The target was an ASCH domain-containing protein from a marine sediment metagenome.

Target sequence: MALENWVKLPVGKVVCMRFKEYRVTPREITDPFWKTPRTVESLLFLVSHVDGKPVDKTFSVVSEKLALEFKPYLEDGSYRGYEWCLVKDAPGFVAPRIAKRTRI

Starting nanobody, numbered sequentially along the chain: EVQLVESGGGVVQPGGSLRLSCAASGSSISDNDMAWYRQAPGKQRELVALIDEDLVIVSADSVKGRFTISRVNAKDTVYLQMNSLRPEDTALYYCYMAEENPFSLRIYWGQGTLVTVSS

Folding the sequences together gives this model.
């Protein structure tokens, strides 16, 4: 279910999420122009709410810079105490940014 | 097997127009980012224009107002309308598709179609 039911951020819209779990998982990037597949680490969150509504979806953070913004909140579980509002500013492989972090 | 096949390249005078087409097979383009990149001799491959599944477009500053990307999902085809062509637009033009799921990102490239803008 998680593979079909993941949060995609529309360009220009702020999407607010709450997370219940995370894991660091490998993600494979294949570009045959360079002929060398790459594996990067990603944060995969289980999403409990989108814009205040309960859901059962996943959200993937591939950008290392964005992942570092979550990192201080991960090991102690404090990320669960916030609503995380993200926005994608352009189409393509542009990392979203955290627009707002609000204590629940 | 996923394949992207470009067509429509050729030789054109400055100020002229060309329309490039990219036909995809082996996968639907409907859920995927589609783009045109170009590479001039001795230069790095650069993004020309990208269109996502919601029809949101980004274009290189050097082609804004002159080039228009579009897609027809029912035909699995992406187009690049190139107007007001300049000699610096001379390049090999590549179709690009990005196929993504939570576990992988696969990028597909066409073989390229040559555009030459010469006086």
């Amino acid at each position: 279910m998680a593979l079909e039911n993941w949060v995609k951020l529309p360009v220009g819209k702020v999407v607010c999420m709450r997370f219940k779990e995370y894991r660091v998982t490998p993600r494979e990037i294949t570009d045959p122009f360079w002929k060398t597949p790459r594996t990067v680490e990603s944060l995969l969150f289980l999403v409990s709410h989108v814009d205040g509504k309960p859901v059962d979806k996943t959200f993937s953070v591939v950008s290392e810079k964005l992942a570092l913004e979550f990192k201080p909140y991960l090991e102690d579980g404090s990320y669960r105490g916030y609503e995380w509002c993200l926005v994608k500013d352009a189409p393509g492989f542009v990392a979203p940014r955290i627009a707002k972090r609000t204590r629940i | 097997e996923v394949q992207l096949v470009e067509s429509g390249g050729g030789v054109v005078q400055p100020g002229g127009s060309l329309r490039l087409s990219c036909a995809a097979s082996g996968s639907s383009i409907s859920d995927n980012d589609m783009a045109w990149y170009r590479q001039a001799p001795g230069k790095q491959r650069e993004l020309v224009a990208l269109i996502d599944e919601d029809l949101v477009i980004v274009s290189a500053d050097s082609v804004k107002g002159r080039f228009t990307i579009s897609r027809v999902n029912a035909k699995d085809t992406v187009y690049l309308q190139m107007n007001s062509l300049r000699p610096e637009d001379t390049a090999l033009y590549y179709c690009y598709m990005a196929e993504e799921n939570p576990f992988s990102l696969r990028i597909y490239w066409g073989q390229g179609t040559l555009v030459t803008v010469s006086s």

All structures and binding outcomes described here were computed, and none was measured in an assay.

The first variant carried asparagine in place of Leu105, in the nanobody's CDR3, and was predicted to impair binding severely. In the parent (the best design so far, here the starting one), Leu105 formed main-chain hydrogen bonds with the target's Glu28 and Thr30 and packed against its Ile29 and Phe93. The variant could not be placed on the target reliably. A short, polar amide was probably a poor partner for those hydrophobic side chains.

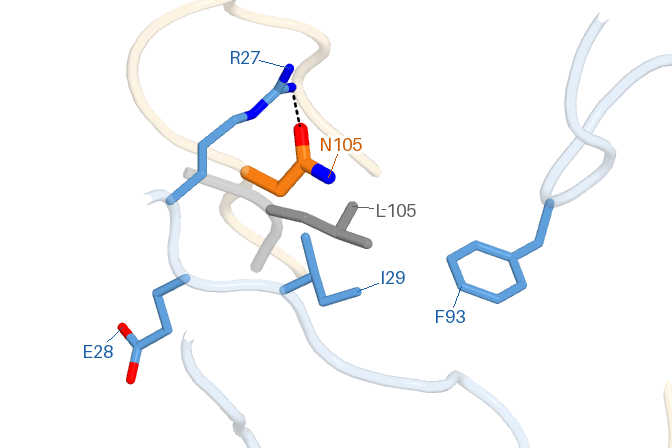
Asparagine in place of Leu105, near the target's Glu28, Ile29 and Phe93, with the old side chain in gray, the new one in orange and target residues in blue. Each close-up shows one of several predicted models, with close polar atoms joined by dashes; the text follows the consensus of the predictions, so the two can differ.

Valine in place of Ile107, also in CDR3, was predicted to impair binding greatly. Ile107 had extended the main-chain pairing with the target's Thr30 and rested against Asp31, whereas the valine variant had no dependable binding mode. Valine is only one methylene group smaller, so the result suggested a need for a close fit, although the contacts did not explain so large an effect.

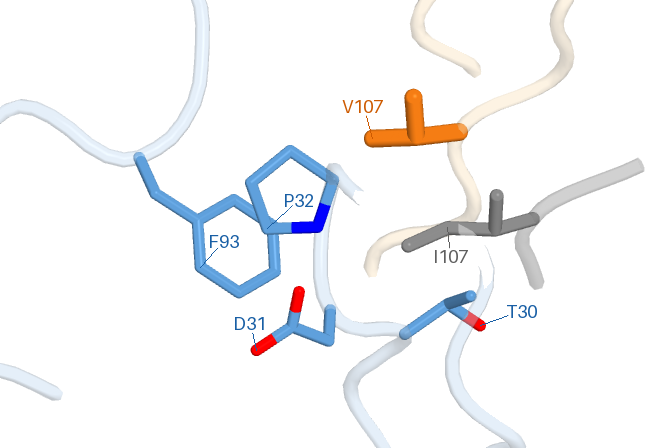
Valine in place of Ile107, beside the target's Thr30, Asp31, Pro32 and Phe93.

With isoleucine in place of Ser104 in CDR3, predicted binding was strongly impaired. The serine had lain against the target's Glu28, between two nanobody residues that hydrogen-bonded to the Glu28 backbone. No convincing complex emerged for the variant. Isoleucine branches at its β-carbon, and bulk so near the main chain may have disturbed the pairing, while offering nothing polar to the glutamate.

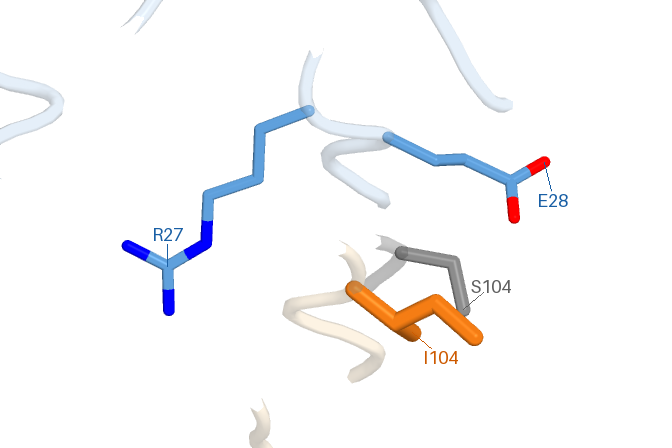
Isoleucine in place of Ser104, with the target's Arg27 and Glu28.

Two mutations came together next, threonine in place of Ser28 in CDR1 and histidine in place of Ile107 in CDR3, and the pair was predicted to impair binding severely. The nanobody's Ser28 had made no lasting contact with the target, while Ile107 had engaged Thr30 and Asp31. The variant's position on the target was uncertain. Histidine was the likelier cause, given its place in the interface, but this variant alone could not separate the two.

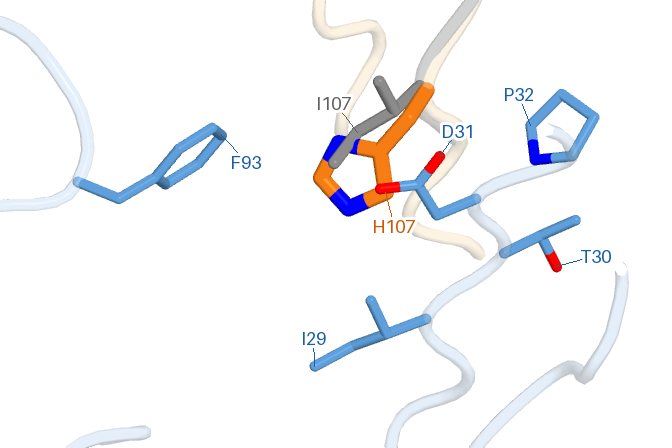
Histidine in place of Ile107, with the variant laid onto the parent's pose near the target's Thr30, Asp31 and Phe93.

Tyrosine in place of Leu105 was predicted to impair binding. The leucine's contacts with the target's Glu28, Thr30, Ile29 and Phe93 gave way to an arrangement too uncertain to interpret. The setback was smaller than with asparagine, perhaps because the ring retained some nonpolar surface, though in a less suitable shape than leucine's.

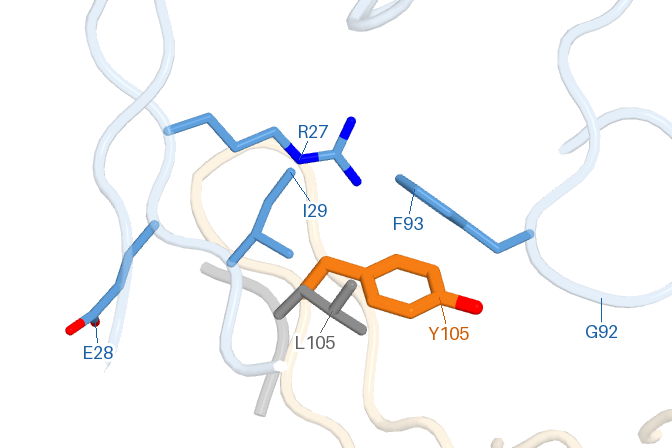
Tyrosine in place of Leu105, near the target's Glu28, Ile29, Gly92 and Phe93.

Histidine in place of Ile107, this time alone, was predicted to impair binding heavily. Again no reliable complex replaced the one in which isoleucine had met the target's Thr30 and Asp31. Histidine was therefore enough to account for the double mutant's loss, and the effect of threonine at nanobody position 28 remained unknown. Together with the valine result, this suggested that position 107 depended on both the length and the aliphatic shape of isoleucine.

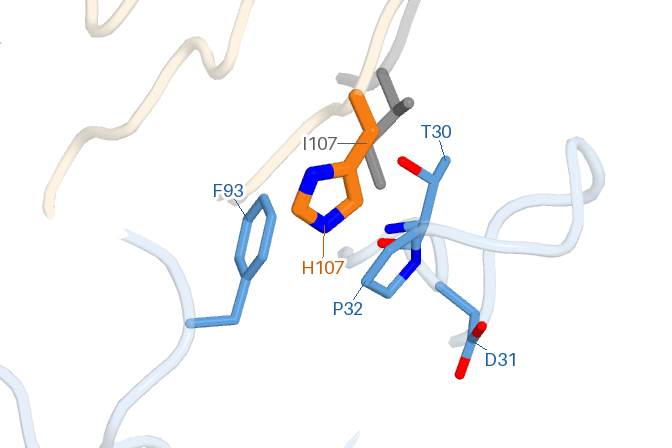
Histidine in place of Ile107, beside the target's Thr30, Asp31, Pro32 and Phe93.

In CDR2, asparagine in place of Ile57 was predicted to improve binding. Both residues only grazed the target's Pro91, so the contacts did not explain the gain. A polar side chain may have suited this peripheral position better, or may have influenced the shape of the loop. The variant became the parent.

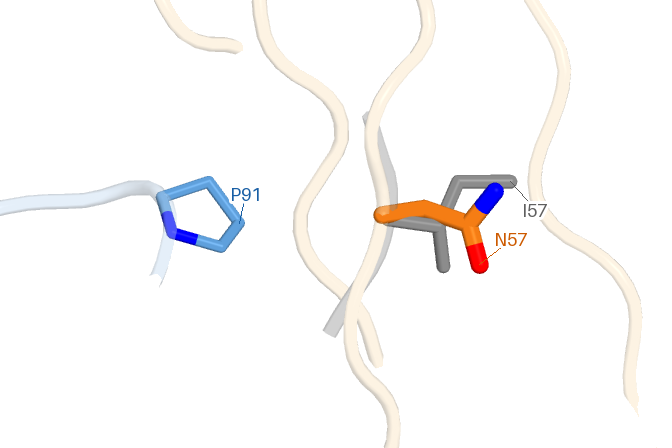
Asparagine in place of Ile57, near the target's Pro91.

Phenylalanine in place of Asp54, in CDR2, left predicted binding essentially unchanged. The aspartate had scarcely reached the target's Pro10, whereas the phenyl ring packed against it, and the nanobody's Phe103 gained a contact with the target's Leu44. Aromatic rings often pair well with proline, but here the added contact brought no clear benefit, and the mutation was not kept.

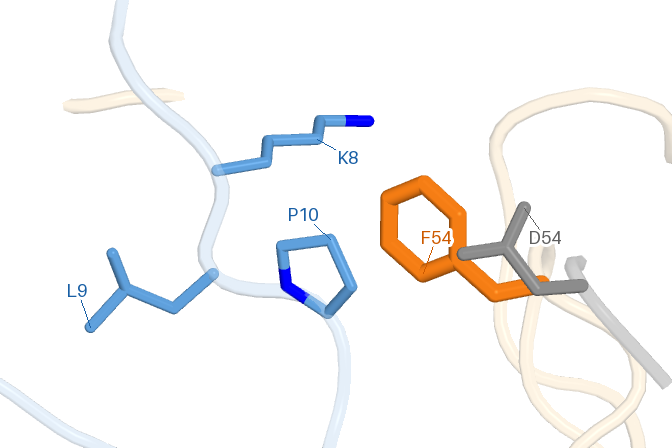
Phenylalanine in place of Asp54, with the target's Lys8, Leu9 and Pro10.

Combining phenylalanine in place of Asp54 with tyrosine in place of Ser104 was predicted to improve binding. Phe54 now lay against the target's Lys8 as well as Pro10, Tyr104 packed on Glu28 as the serine had, and the nanobody's Pro102 gained a contact with the target's Leu44. Because phenylalanine alone had made little difference, tyrosine appeared to contribute, at least in its company. Unlike isoleucine, tyrosine is unbranched at the β-carbon, and it may have covered more of the glutamate without crowding the backbone. Both mutations were carried forward.

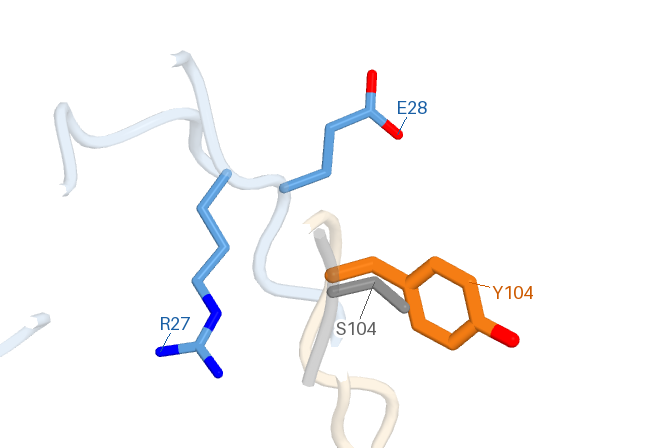
Tyrosine in place of Ser104, with the target's Arg27 and Glu28.

Leucine in place of Val56, in CDR2, was predicted to impair binding sharply. Valine had packed against the target's Val11 and Pro91, but the larger leucine only brushed Val11. Neighboring contacts disappeared too, those of the nanobody's Leu50 with the target's Gly92 and of its Asp52 with Pro91. The longer side chain probably did not fit and held CDR2 away from the target loop.

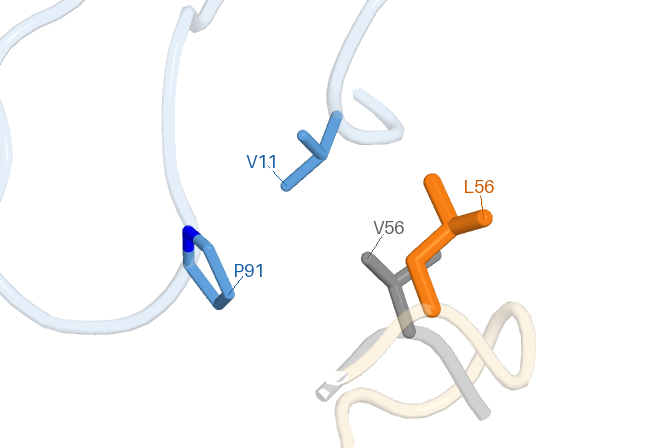
Leucine in place of Val56, near the target's Val11 and Pro91.

Predicted binding was impaired by glutamate in place of Leu105. The glutamate preserved the main-chain hydrogen bonds to the target's Glu28 and Thr30 and still lay against Ile29 and Phe93. Elsewhere the nanobody's Tyr96 gained a contact with Phe93, while its Glu100 and Pro102 lost their packing on the target's Arg27 and Leu44, respectively. Holding a carboxylate against hydrophobic residues probably carried a desolvation cost that the preserved hydrogen bonds could not repay.

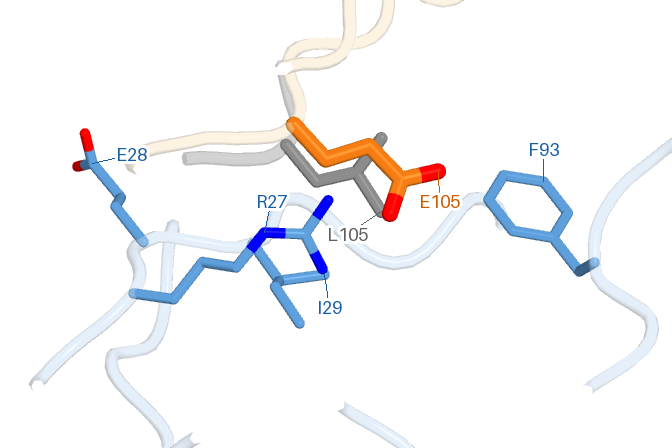
Glutamate in place of Leu105, with the target's Arg27, Glu28, Ile29 and Phe93.

Alanine in place of Val56 was predicted to improve binding. Its single methyl group still reached both of valine's partners on the target, Val11 and Pro91. With alanine ahead of valine and leucine far behind, the simplest inference was a tight space in which a smaller side chain let CDR2 settle more comfortably. This variant became the parent.

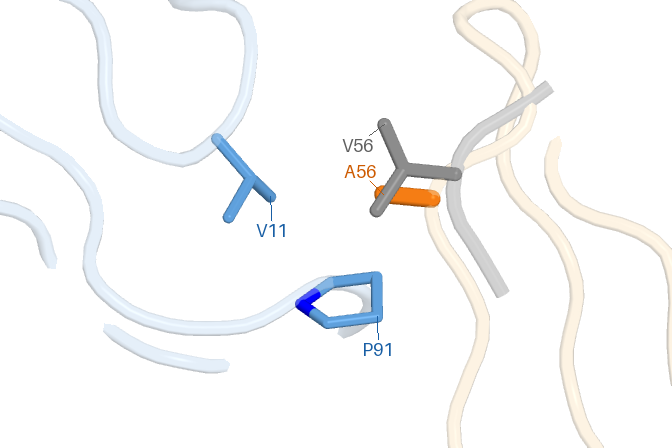
Alanine in place of Val56, near the target's Val11 and Pro91.

Valine in place of Ala56, together with glutamine in place of Asn101 in CDR3, was predicted to impair binding severely. Valine touched the target's Val11 and Pro91, as alanine had. Asn101 had packed on the target's Trp6, whereas the longer glutamine met Leu3 and hydrogen-bonded to the backbone of Met1, with a main-chain bond to Arg27 as well. The nanobody's Glu100 gained a contact with Trp6, and its Pro102 lost Leu44. Restoring valine undid an earlier gain and probably explained part of the loss. Glutamine may have added to it by rearranging CDR3, but it was not tested alone.

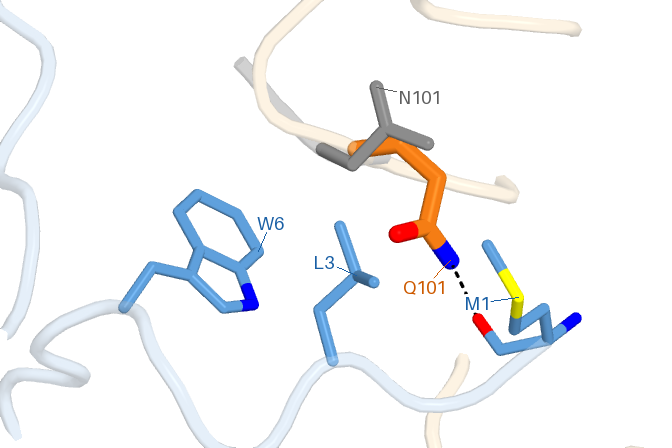
Glutamine in place of Asn101, with the target's Met1, Leu3 and Trp6.

A variant with phenylalanine in place of Asp52, in CDR2, was predicted to impair binding greatly. The aspartate had packed against the target's Pro91, and with the ring present no trustworthy complex was obtained. The likely cause was crowding near Pro91, as inferred at position 56, although the carboxylate might also have helped to shape CDR2.

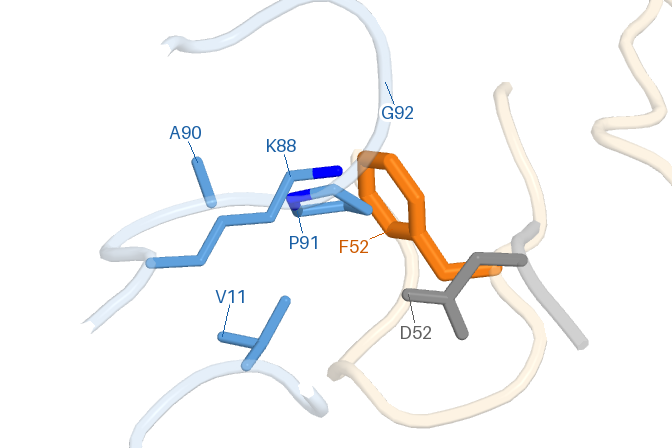
Phenylalanine in place of Asp52, with the variant laid onto the parent's pose near the target's Val11, Ala90, Pro91 and Gly92.

Isoleucine in place of Val58, further along CDR2, made no appreciable difference to predicted binding. Both side chains packed on the target's Pro91. This position apparently had room for an extra methylene group but gained nothing from it, and valine was retained.

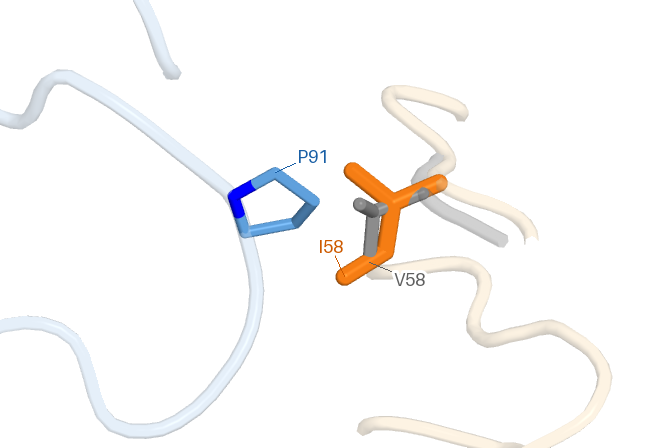
Isoleucine in place of Val58, beside the target's Pro91.

Putting aspartate back in place of Phe54 was predicted to impair binding. The ring's packing on the target's Lys8 and Pro10 shrank to a glancing contact with Pro10. This reversal isolated a benefit of phenylalanine in the current parent, probably from covering the proline ring and the aliphatic part of the lysine. Since the same residue had been neutral in an earlier parent, its value seemed to depend on the rest of the interface.

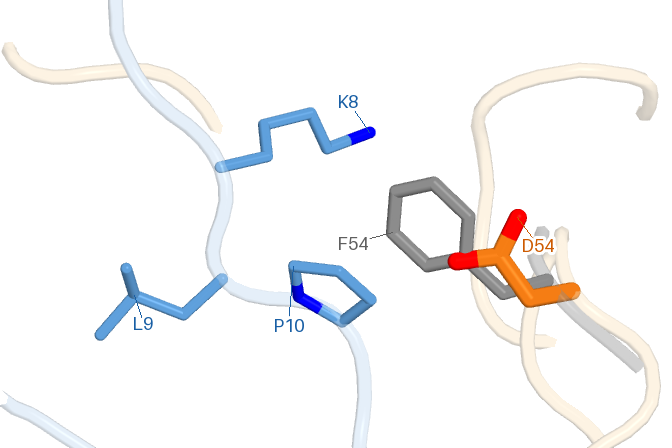
Aspartate in place of Phe54, with the target's Lys8, Leu9 and Pro10.

Phenylalanine in place of Leu105 was predicted to impair binding. It kept the main-chain hydrogen bonds to the target's Glu28 and Thr30 and the packing on Ile29 and Phe93, so the contacts themselves did not explain the loss. Hydrophobicity was evidently not sufficient, and a rigid, flat ring may have fitted this surface less closely than leucine.

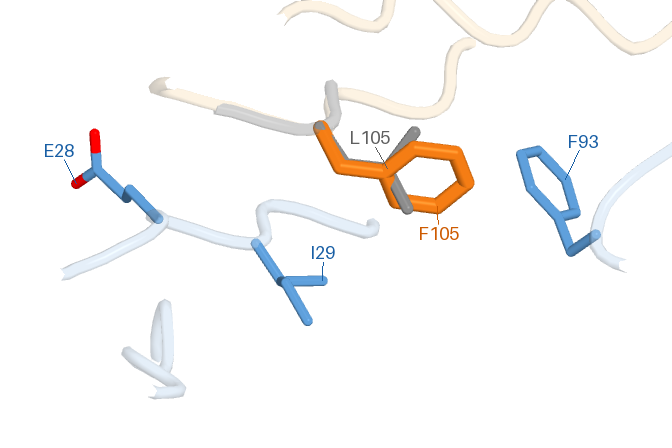
Phenylalanine in place of Leu105, with the target's Glu28, Ile29 and Phe93.

Tyrosine in place of Leu105, tried again in the current parent, was predicted to impair binding. This time the complex could be interpreted: tyrosine retained leucine's contacts with the target's Glu28, Thr30, Ile29 and Phe93, and the nanobody's Arg106 gained a salt bridge to Glu28. That addition did not offset the apparent cost of the ring, in keeping with the phenylalanine result.

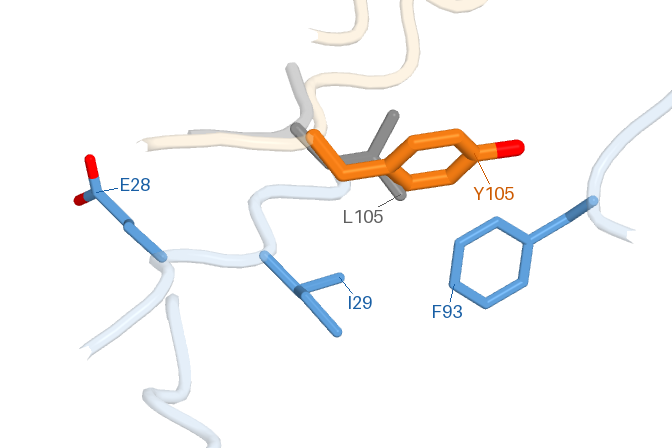
Tyrosine in place of Leu105, beside the target's Glu28, Ile29 and Phe93.

Isoleucine in place of Phe103 and arginine in place of Leu105, both in CDR3, together left predicted binding about the same. Ile103 kept the main-chain hydrogen bond to the target's Glu28 and added packing on Leu3. Arg105 preserved the backbone pairing and the contacts with Ile29 and Phe93. Its long, flexible stem may have stood in for leucine while the charge reached solvent, or a gain at one position may have masked a loss at the other. Neither mutation was tested alone, and neither was kept.

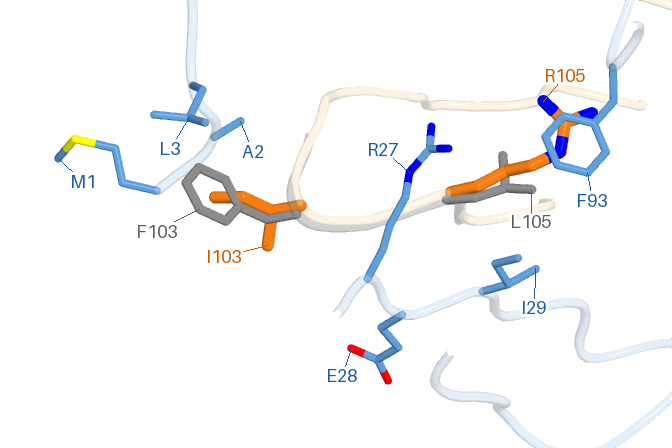
Isoleucine in place of Phe103 and arginine in place of Leu105, with the target's Leu3, Glu28, Ile29 and Phe93.

The best design overall carried phenylalanine in place of Asp54, alanine in place of Val56, asparagine in place of Ile57 and tyrosine in place of Ser104. It was predicted to bind far better than the starting nanobody, and its interface was modelled with confidence.

Sequence of the best design: EVQLVESGGGVVQPGGSLRLSCAASGSSISDNDMAWYRQAPGKQRELVALIDEFLANVSADSVKGRFTISRVNAKDTVYLQMNSLRPEDTALYYCYMAEENPFYLRIYWGQGTLVTVSS

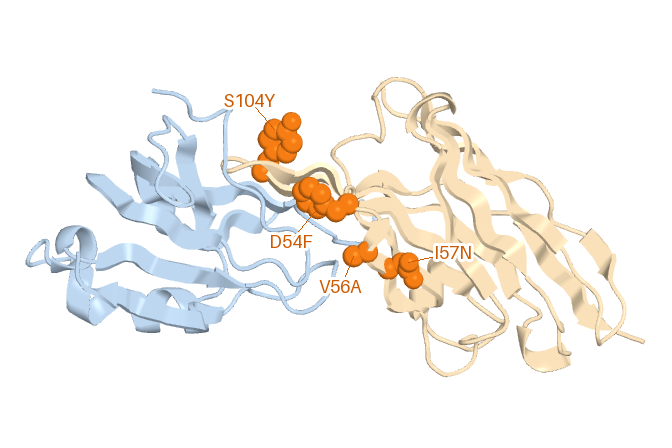
The whole final complex, with the target in pale blue, the nanobody in pale orange and the side chains that differ from the start as orange spheres.

For this target, the predictions favored a CDR3 that paired its backbone, through Phe103, Leu105 and Ile107, with the target strand bearing Glu28 and Thr30. Leucine was preferred at 105, against the target's Ile29 and Phe93, over asparagine, glutamate and aromatic rings, while arginine was tolerated in the one pairing tried. Position 107 called for isoleucine rather than valine or histidine. At 104, tyrosine was favored alongside Phe54, and the β-branched isoleucine was best avoided. Around this core, the nanobody's Glu100 formed a salt bridge with the target's Arg27, Asn101 and Pro102 packed on Trp6, and the framework residues Arg45 and Trp109 met Phe33, with Trp109 also hydrogen-bonding to Asp31. The side-chain preferences at these supporting positions were not tested individually.

In CDR2, the predictions favored compact residues against the target's Val11 and Pro91: alanine at 56, aspartate rather than phenylalanine at 52, and valine or isoleucine at 58. Asparagine was preferred to isoleucine at the peripheral position 57. Added bulk paid off at 54, where phenylalanine covered the target's Lys8 and Pro10 beside the salt bridge from the nanobody's Glu53 to Lys8. The changes most to be avoided were larger side chains at 52 and 56 and substitutions that unsettled the CDR3 strand, for which extra contacts elsewhere were no assurance of better predicted binding.